The binder covered one side of a PaaI family thioesterase from Actinomadura, a surface formed by an acidic beta strand and the loop after it, the N-terminal tail and the ends of neighbouring helices. Nothing here was measured: every complex was a prediction, and each effect on binding was judged from how that prediction scored.

Target sequence: MSGVTVKPEEILRANFAPWVLDLGLVVEEVGDGTAVLRLPWSDRLAREGGAMSGQALMAAADTAVVIAVSGAKSGFVPMTTVQLNTSFQRPVIGRDVMVNVEVTKLGRTLAFAEIDLTVDGGTTVAHASAVYAIIG

Starting binder, 87 residues: GPRFIVDLRRRPQAELDVPVEVLGKTYRFALEADYDAATDEARVETTIFDGGKFVSYRAVPVRVEGGILDWRPPVAAMRARHERRLQ

This is the structural model for those sequences.
């Protein structure tokens, strides 16, 4: 009796545009309002100069929050981004990025999250604070 | 703790769903393993439920010598998480 539970990878495939899926995000952990995803390095995500683009980092962060909320809600919850405020602190060259999400508040209509993007087992390369409106 | 041996050469997409007692409470630990014979590696996904409610998910790559997966439900991590909540 396979497939009795909803897997995080199924949430990704069912709810995101093909170009977002092309980031190649891999879900490594999901908890209660937490998630860890890995954004593999790919040359196609690099901007001129060889560093991973800020757009890729922002897209990974934004996508990962949906997975963290799904852990808290035991399933996918439709939501729309209200604010994603990102600081880019170190260039990323040839390294996978870990996307570490913590939902700091999950109310009826709003979710607040902090996202720490790291390399090398914990060195922060970018950080985002985000707000989402829960639809439905 | 409980231990499960799976021959991934025979069951390259293996699934288990077992009850495991942690600190007096019974959880369900669901395993899904997807084996790649070319690399002798498996992606091992473990999902934990409490009475049907999702608790956690984790996926790790594991090198499985000769296709034999020796799986132990990750009780230690669950015990640590539970103990932090009691503080």

In the starting model, the binder's fifth strand ran alongside the target's, with backbone hydrogen bonds from Tyr57 to target Val30 and from Ala59 to target Glu28. Binder Glu32, Arg43 and Arg58 formed salt bridges with target Lys7, Glu9 and Glu29, respectively. Each variant was compared with the template, meaning the best design up to that point.

## Variant 1: F49L

Phe49, on the binder's fourth strand, rested against Thr5 in the target's tail. Swapping it for leucine left the score about level. The smaller side chain found no lasting partner, which suggested that the ring's contact with Thr5 contributed little. The template kept phenylalanine.

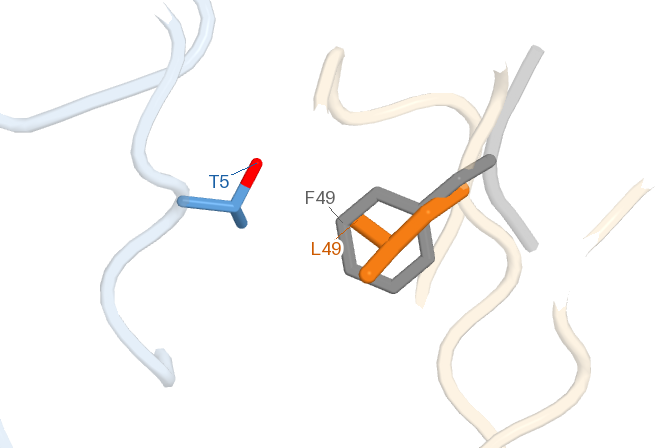
F49L near target Thr5, with the old side chain in gray, the new one in orange and target residues in blue. Each close-up shows one of several predicted models, with close polar atoms joined by dashes; the description keeps to bonds found in a majority of the models.

## Variant 2: V55E

Binder Val55, on the fifth strand, only grazed target Gly31 and Asp32. With glutamate there, the design was far less likely to bind, by the model. No reliable placement on the target emerged. A negative charge near Asp32 may have been repelled, and losing valine, which favors beta structure, may also have unsettled the pairing strand.

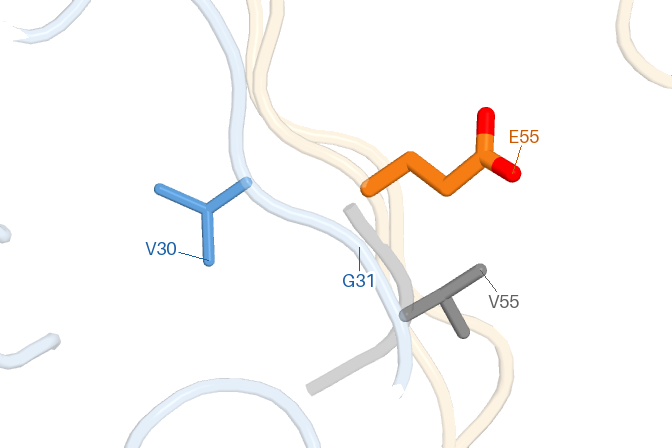
V55E beside target Val30 and Gly31, with the variant overlaid on the template's pose.

## Variant 3: R43E

This swap reversed the charge of Arg43, on the binder's fourth strand, which bridged to target Glu9 and hydrogen bonded to the backbone of Val27. The modelled interface deteriorated. Glu43 held neither partner, and binder Tyr57 also lost touch with target Glu29. A carboxylate can neither pair with an acid nor donate to a backbone carbonyl, the likely reason for the decline.

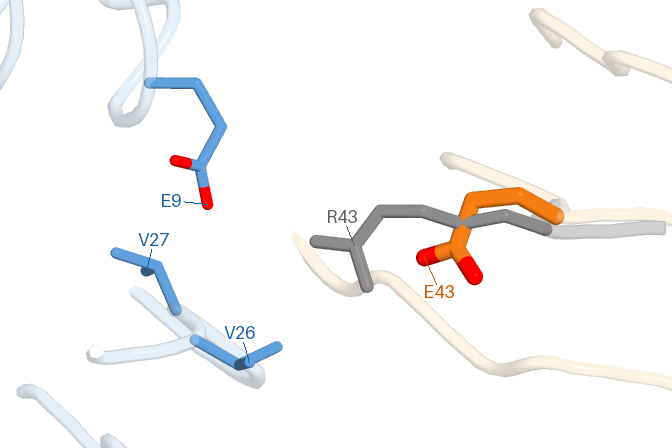
R43E with target Glu9, Val26 and Val27.

## Variant 4: Y57Q

Binder Tyr57 lay against target Pro8, Val27, Glu29 and Val30, in addition to its backbone bond with Val30. The glutamine variant was far inferior by the score, and the model could not dock it with confidence. A flexible amide probably made a poor substitute for a broad ring over this largely nonpolar patch.

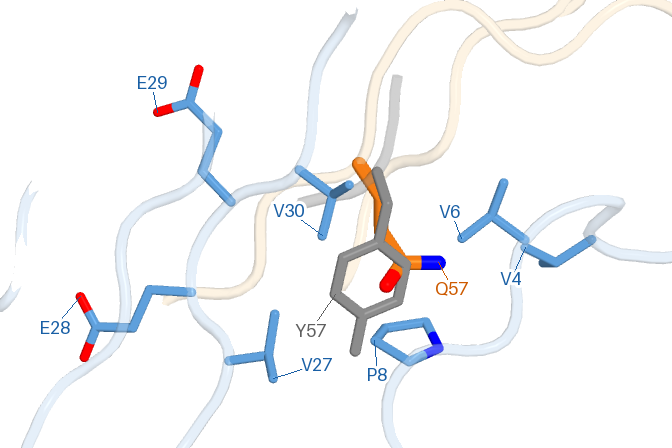
Y57Q among target Val4, Val6, Pro8 and Val27 through Val30.

## Variant 5: Y57I

Isoleucine was next to replace Tyr57 over the target's Pro8, Val27 and Val30 patch. By the model, binding became much less likely, and the binder's position was again uncertain. Isoleucine is nonpolar and well suited to strands, so those traits alone were evidently insufficient. The site seemed to need the reach and flat face of the ring.

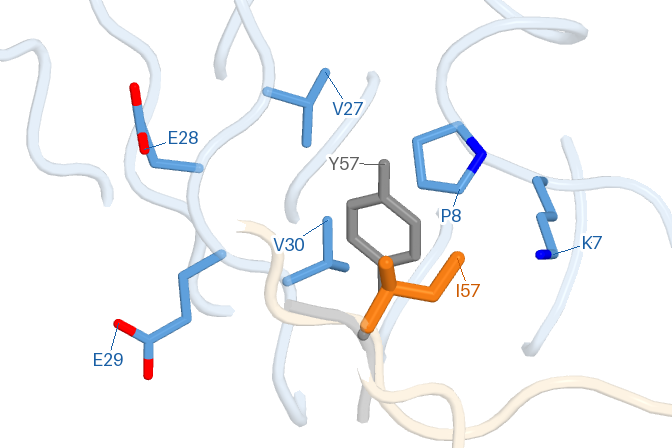
Y57I with target Lys7, Pro8 and Val27 through Val30.

## Variant 6: R85A

Arg85, near the end of the binder's helix, had no persistent contact with the target. Trimming it to alanine made the modelled interface neither better nor worse. Alanine made no contact either, as expected of a peripheral position, and the swap was not kept.

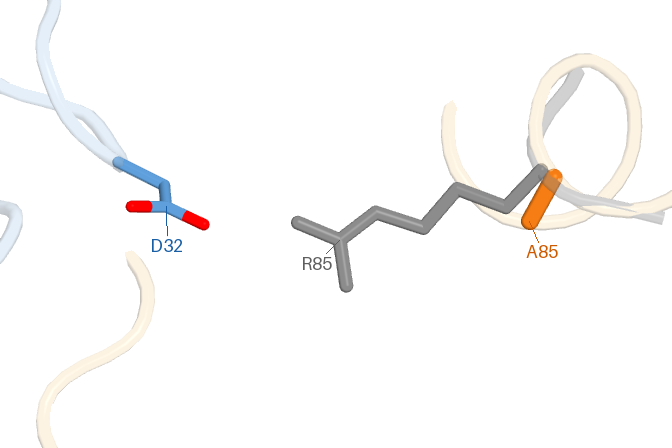
R85A shown with target Asp32.

## Variant 7: E45S

Serine replaced Glu45, a residue on the binder's fourth strand with no stable target partner. The variant was about as likely to bind as the template, by the model. Ser45 also stayed out of contact, so the acid appeared dispensable in this pose. The template remained as it was.

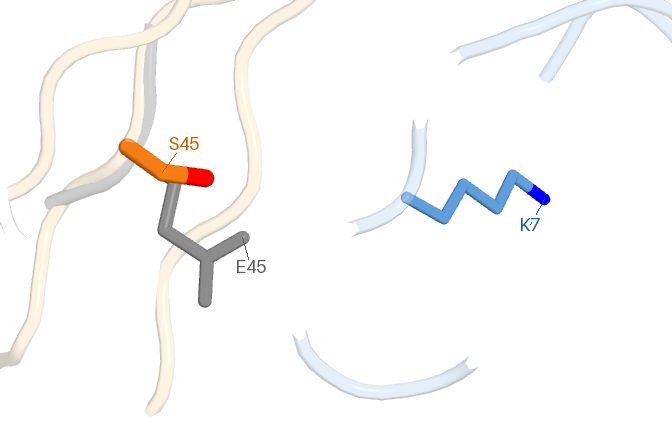
E45S near target Lys7.

## Variant 8: E45Y

The same unengaged Glu45 was changed to tyrosine, and the result was inferior by the score. Tyr45 gained no steady contact, while nearby binder Arg43 lost its links to target Glu9 and Val27 and ended up close to the like charge of target Arg38. Since serine had been tolerated, the ring's bulk was a likelier cause than the missing charge, perhaps by displacing Arg43.

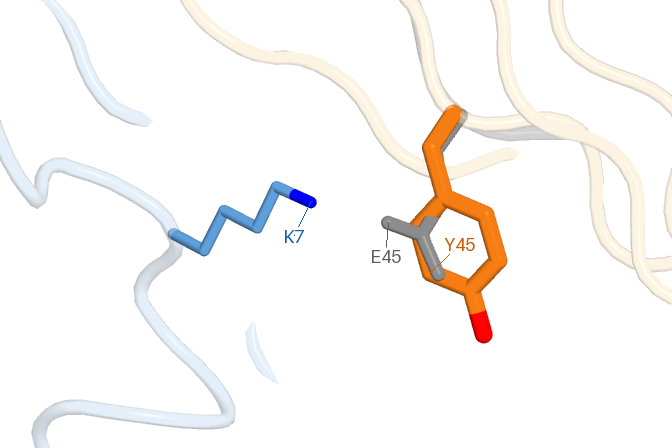
E45Y near target Lys7.

## Variant 9: V75I

Val75, in the binder's helix, did not engage the target. When it was enlarged to isoleucine, the modelled interface improved. Ile75 made no target contact itself, but Arg81, farther along the helix, gained a salt bridge with target Glu29. The extra carbon may have adjusted how the helix sat within the binder, though the contacts did not establish this. The variant became the template.

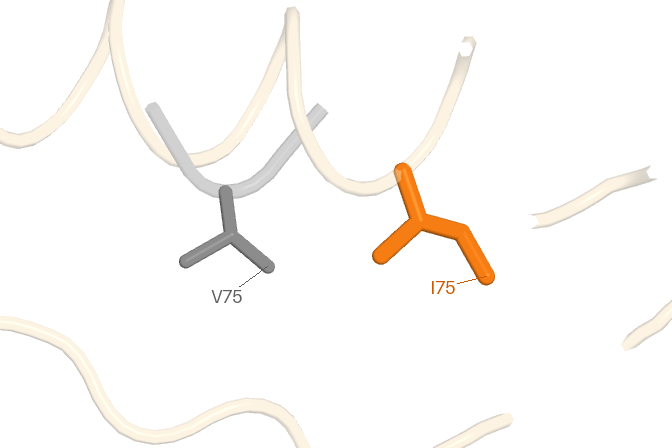
V75I with the earlier binder overlaid on the new pose and no target residue near enough to draw.

## Variant 10: Y57K

On the new template, lysine replaced binder Tyr57 and its contacts with target Pro8, Val27, Glu29 and Val30. The modelled interface deteriorated sharply. Lys57 kept the backbone bond to Val30 but turned to hydrogen bond with Thr5 and the Val6 backbone in the target's tail. Binder Phe49 and Phe54 also picked up tail contacts, while the bridge from binder Glu32 to Lys7 and the bond from Arg43 to Val27 disappeared. The new contacts apparently could not compensate for leaving the nonpolar patch uncovered.

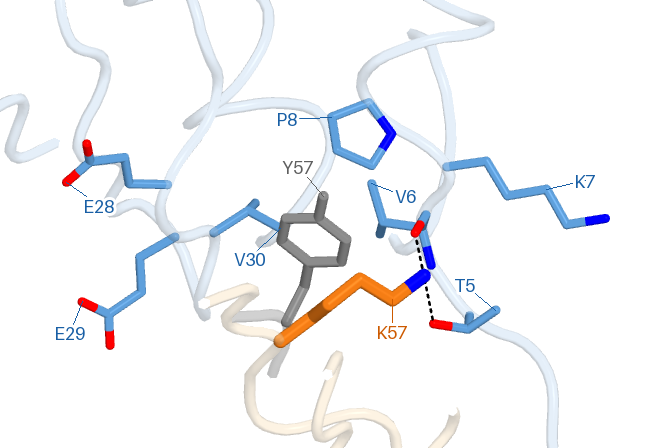
Y57K with target Thr5 through Pro8 and Glu28 through Val30.

## Variant 11: F49L

The F49L swap returned, now in the template carrying Ile75, where Phe49 only brushed target Val4. This time the design was more likely to bind, by the model. Leu49 packed against Val4, as did binder Thr47, and binder Glu32 met target Met1. The smaller nonpolar side chain may have let the tail settle closer to the sheet. Given its earlier neutral result, the benefit seemed to depend on context. Leu49 joined the template.

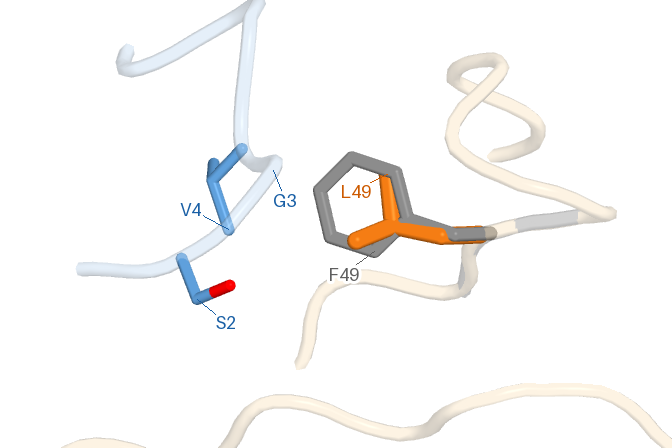
F49L beside target Ser2, Gly3 and Val4.

## Variant 12: L49Q

Binder Leu49, in contact with target Val4, was swapped for glutamine. By the score, this variant was far inferior. Gln49 lay against Thr5 and hydrogen bonded to it, and the binder shifted. Its Glu45 and Phe54 met target Lys7, but Glu32 left Met1, and Arg43 lost both Glu9 and Val27. Unlike leucine or phenylalanine, the amide may have favored a different arrangement of the tail, at the expense of better contacts.

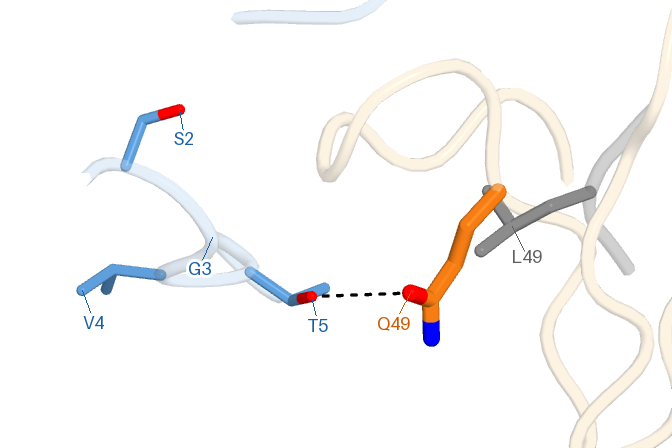
L49Q with target Ser2 through Thr5.

## Variant 13: R28Y

Arg28, on the binder's third strand, donated a hydrogen bond to the backbone of target Ser2. A tyrosine in its place made binding less likely, by the model. Tyr28 had no consistent target contact. Its hydroxyl can donate a hydrogen bond too, but the rigid ring probably could not follow the tail as a long, flexible arginine could.

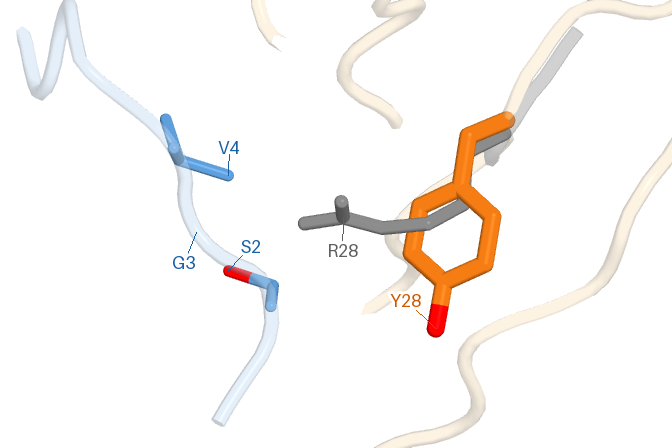
R28Y next to target Ser2, Gly3 and Val4.

## Variant 14: R28F

Phenylalanine was also tried in place of binder Arg28, the partner of the target's Ser2 backbone. The modelled interface deteriorated here as well. Phe28 did not hold the target, and binder Glu32 lost Met1. The two aromatic swaps together suggested that arginine's bond helped to tether the tip of the tail.

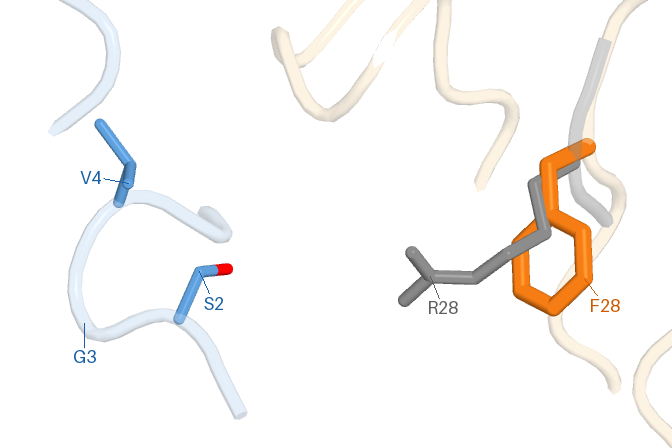
R28F next to target Ser2, Gly3 and Val4.

## Variant 15: Y57D

Aspartate took the place of binder Tyr57, which still covered target Pro8, Val27, Glu29 and Val30. The design was much less likely to bind, by the model, which found no convincing docking for it. Charge repulsion from the acidic strand may have contributed, but neutral and positive replacements had also fared very poorly, pointing to loss of the ring as the common cause.

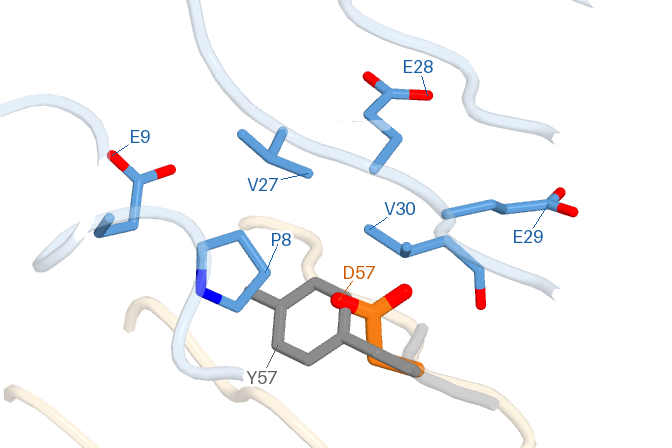
Y57D with target Pro8, Glu9 and Val27 through Val30, the variant overlaid on the template's pose.

## Variant 16: K53H

Lys53, on the binder's fifth strand, made only glancing contact with target Ser74. Its histidine variant proved inferior by the score. His53 nestled against target Val6, Ser70, Ser74 and Gly75 and hydrogen bonded to the Gly75 backbone, but the binder moved. As with L49Q, binder Glu45 and Phe54 gained Lys7, while Glu32 lost Met1 and Arg43 lost Glu9 and Val27. A richer local fit seemed not to repay those losses.

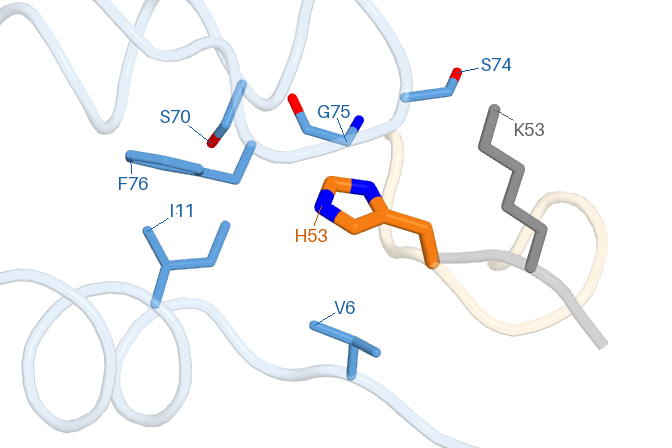
K53H with target Val6, Ile11, Ser70 and Ser74 through Phe76, the earlier binder overlaid on the new pose.

## Variant 17: A59V

Binder Ala59 paired with target Glu28 through the backbone. With valine at this position, the modelled interface deteriorated. Val59 preserved the pairing and added side-chain contact with Glu28, but binder Arg43 lost its hydrogen bond to target Val27. The branched side chain may have crowded the spot where that arginine reached the strand.

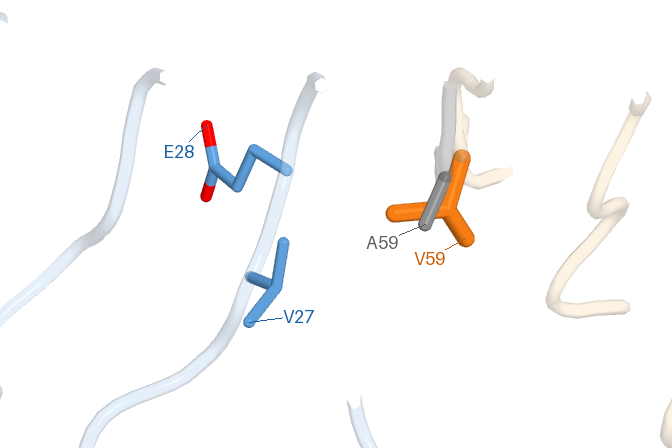
A59V beside target Val27 and Glu28.

## Variant 18: G1D

Gly1, in the loop at the binder's N-terminus, had no regular contact with the target. Changing it to aspartate gave a design superior by the score, and the swap was kept. Asp1 did not engage the target either. Binder Asp17 gained contact with target Met1 while Leu49 lost Val4, suggesting that the tail had resettled, but these changes did not clearly explain the gain.

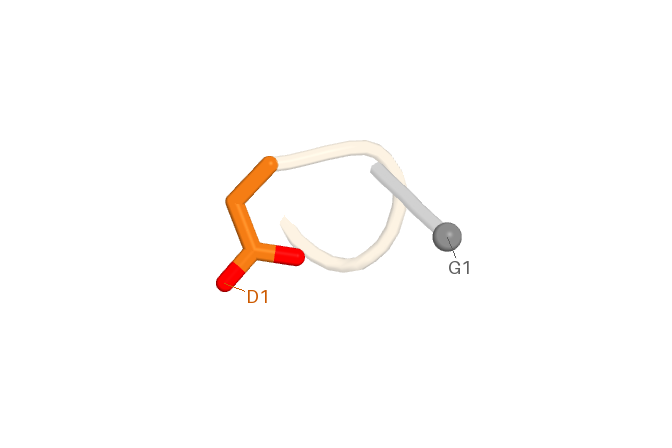
G1D with the earlier binder overlaid on the new pose and no target residue within drawing range.

## The resulting design

The best design carried G1D+F49L+V75I. It was far superior to the start by the score, and its interface was predicted with confidence. None of the swapped residues held a steady target contact in that model, so their effects were probably indirect.

Final binder: DPRFIVDLRRRPQAELDVPVEVLGKTYRFALEADYDAATDEARVETTILDGGKFVSYRAVPVRVEGGILDWRPPIAAMRARHERRLQ

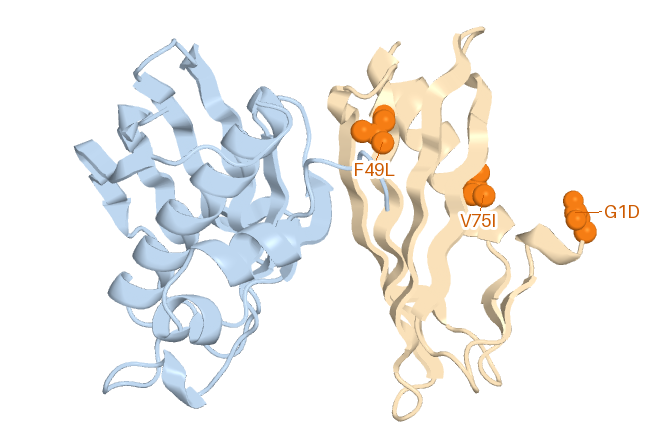
The final complex, with the target in pale blue, the binder in pale orange and side chains that differ from the start as orange spheres.

## What the predictions favored

The predictions favored a binder strand paired with target Glu28 and Val30, with tyrosine at binder position 57 covering Pro8, Val27 and Val30 and a small alanine at 59. Binder Phe54, never varied, spread over target Val6, Val30, Gly31, Gly71 and Ser74. Complementary charges surrounded this core: binder Arg43 held Glu9 and the Val27 backbone, Arg81 bridged to Glu29 with Arg58 alongside, and Glu32 bridged to Lys7.

For the target's tail, the models preferred arginine at binder position 28 to bond with Ser2 and a nonpolar residue at 49, while binder Glu15, Asp17 and Glu32 lay against Met1 and Thr47 against Val4. Away from the contacts, they favored isoleucine at 75 and aspartate at 1.

They disfavored nonaromatic replacements at binder position 57, acids at 43 or 55, aromatic rings at 28 or 45, and extra bulk at 59. Glutamine at 49 and histidine at 53 were also best avoided, since their new local contacts came with a shifted binder and the loss of Arg43's hold on the target.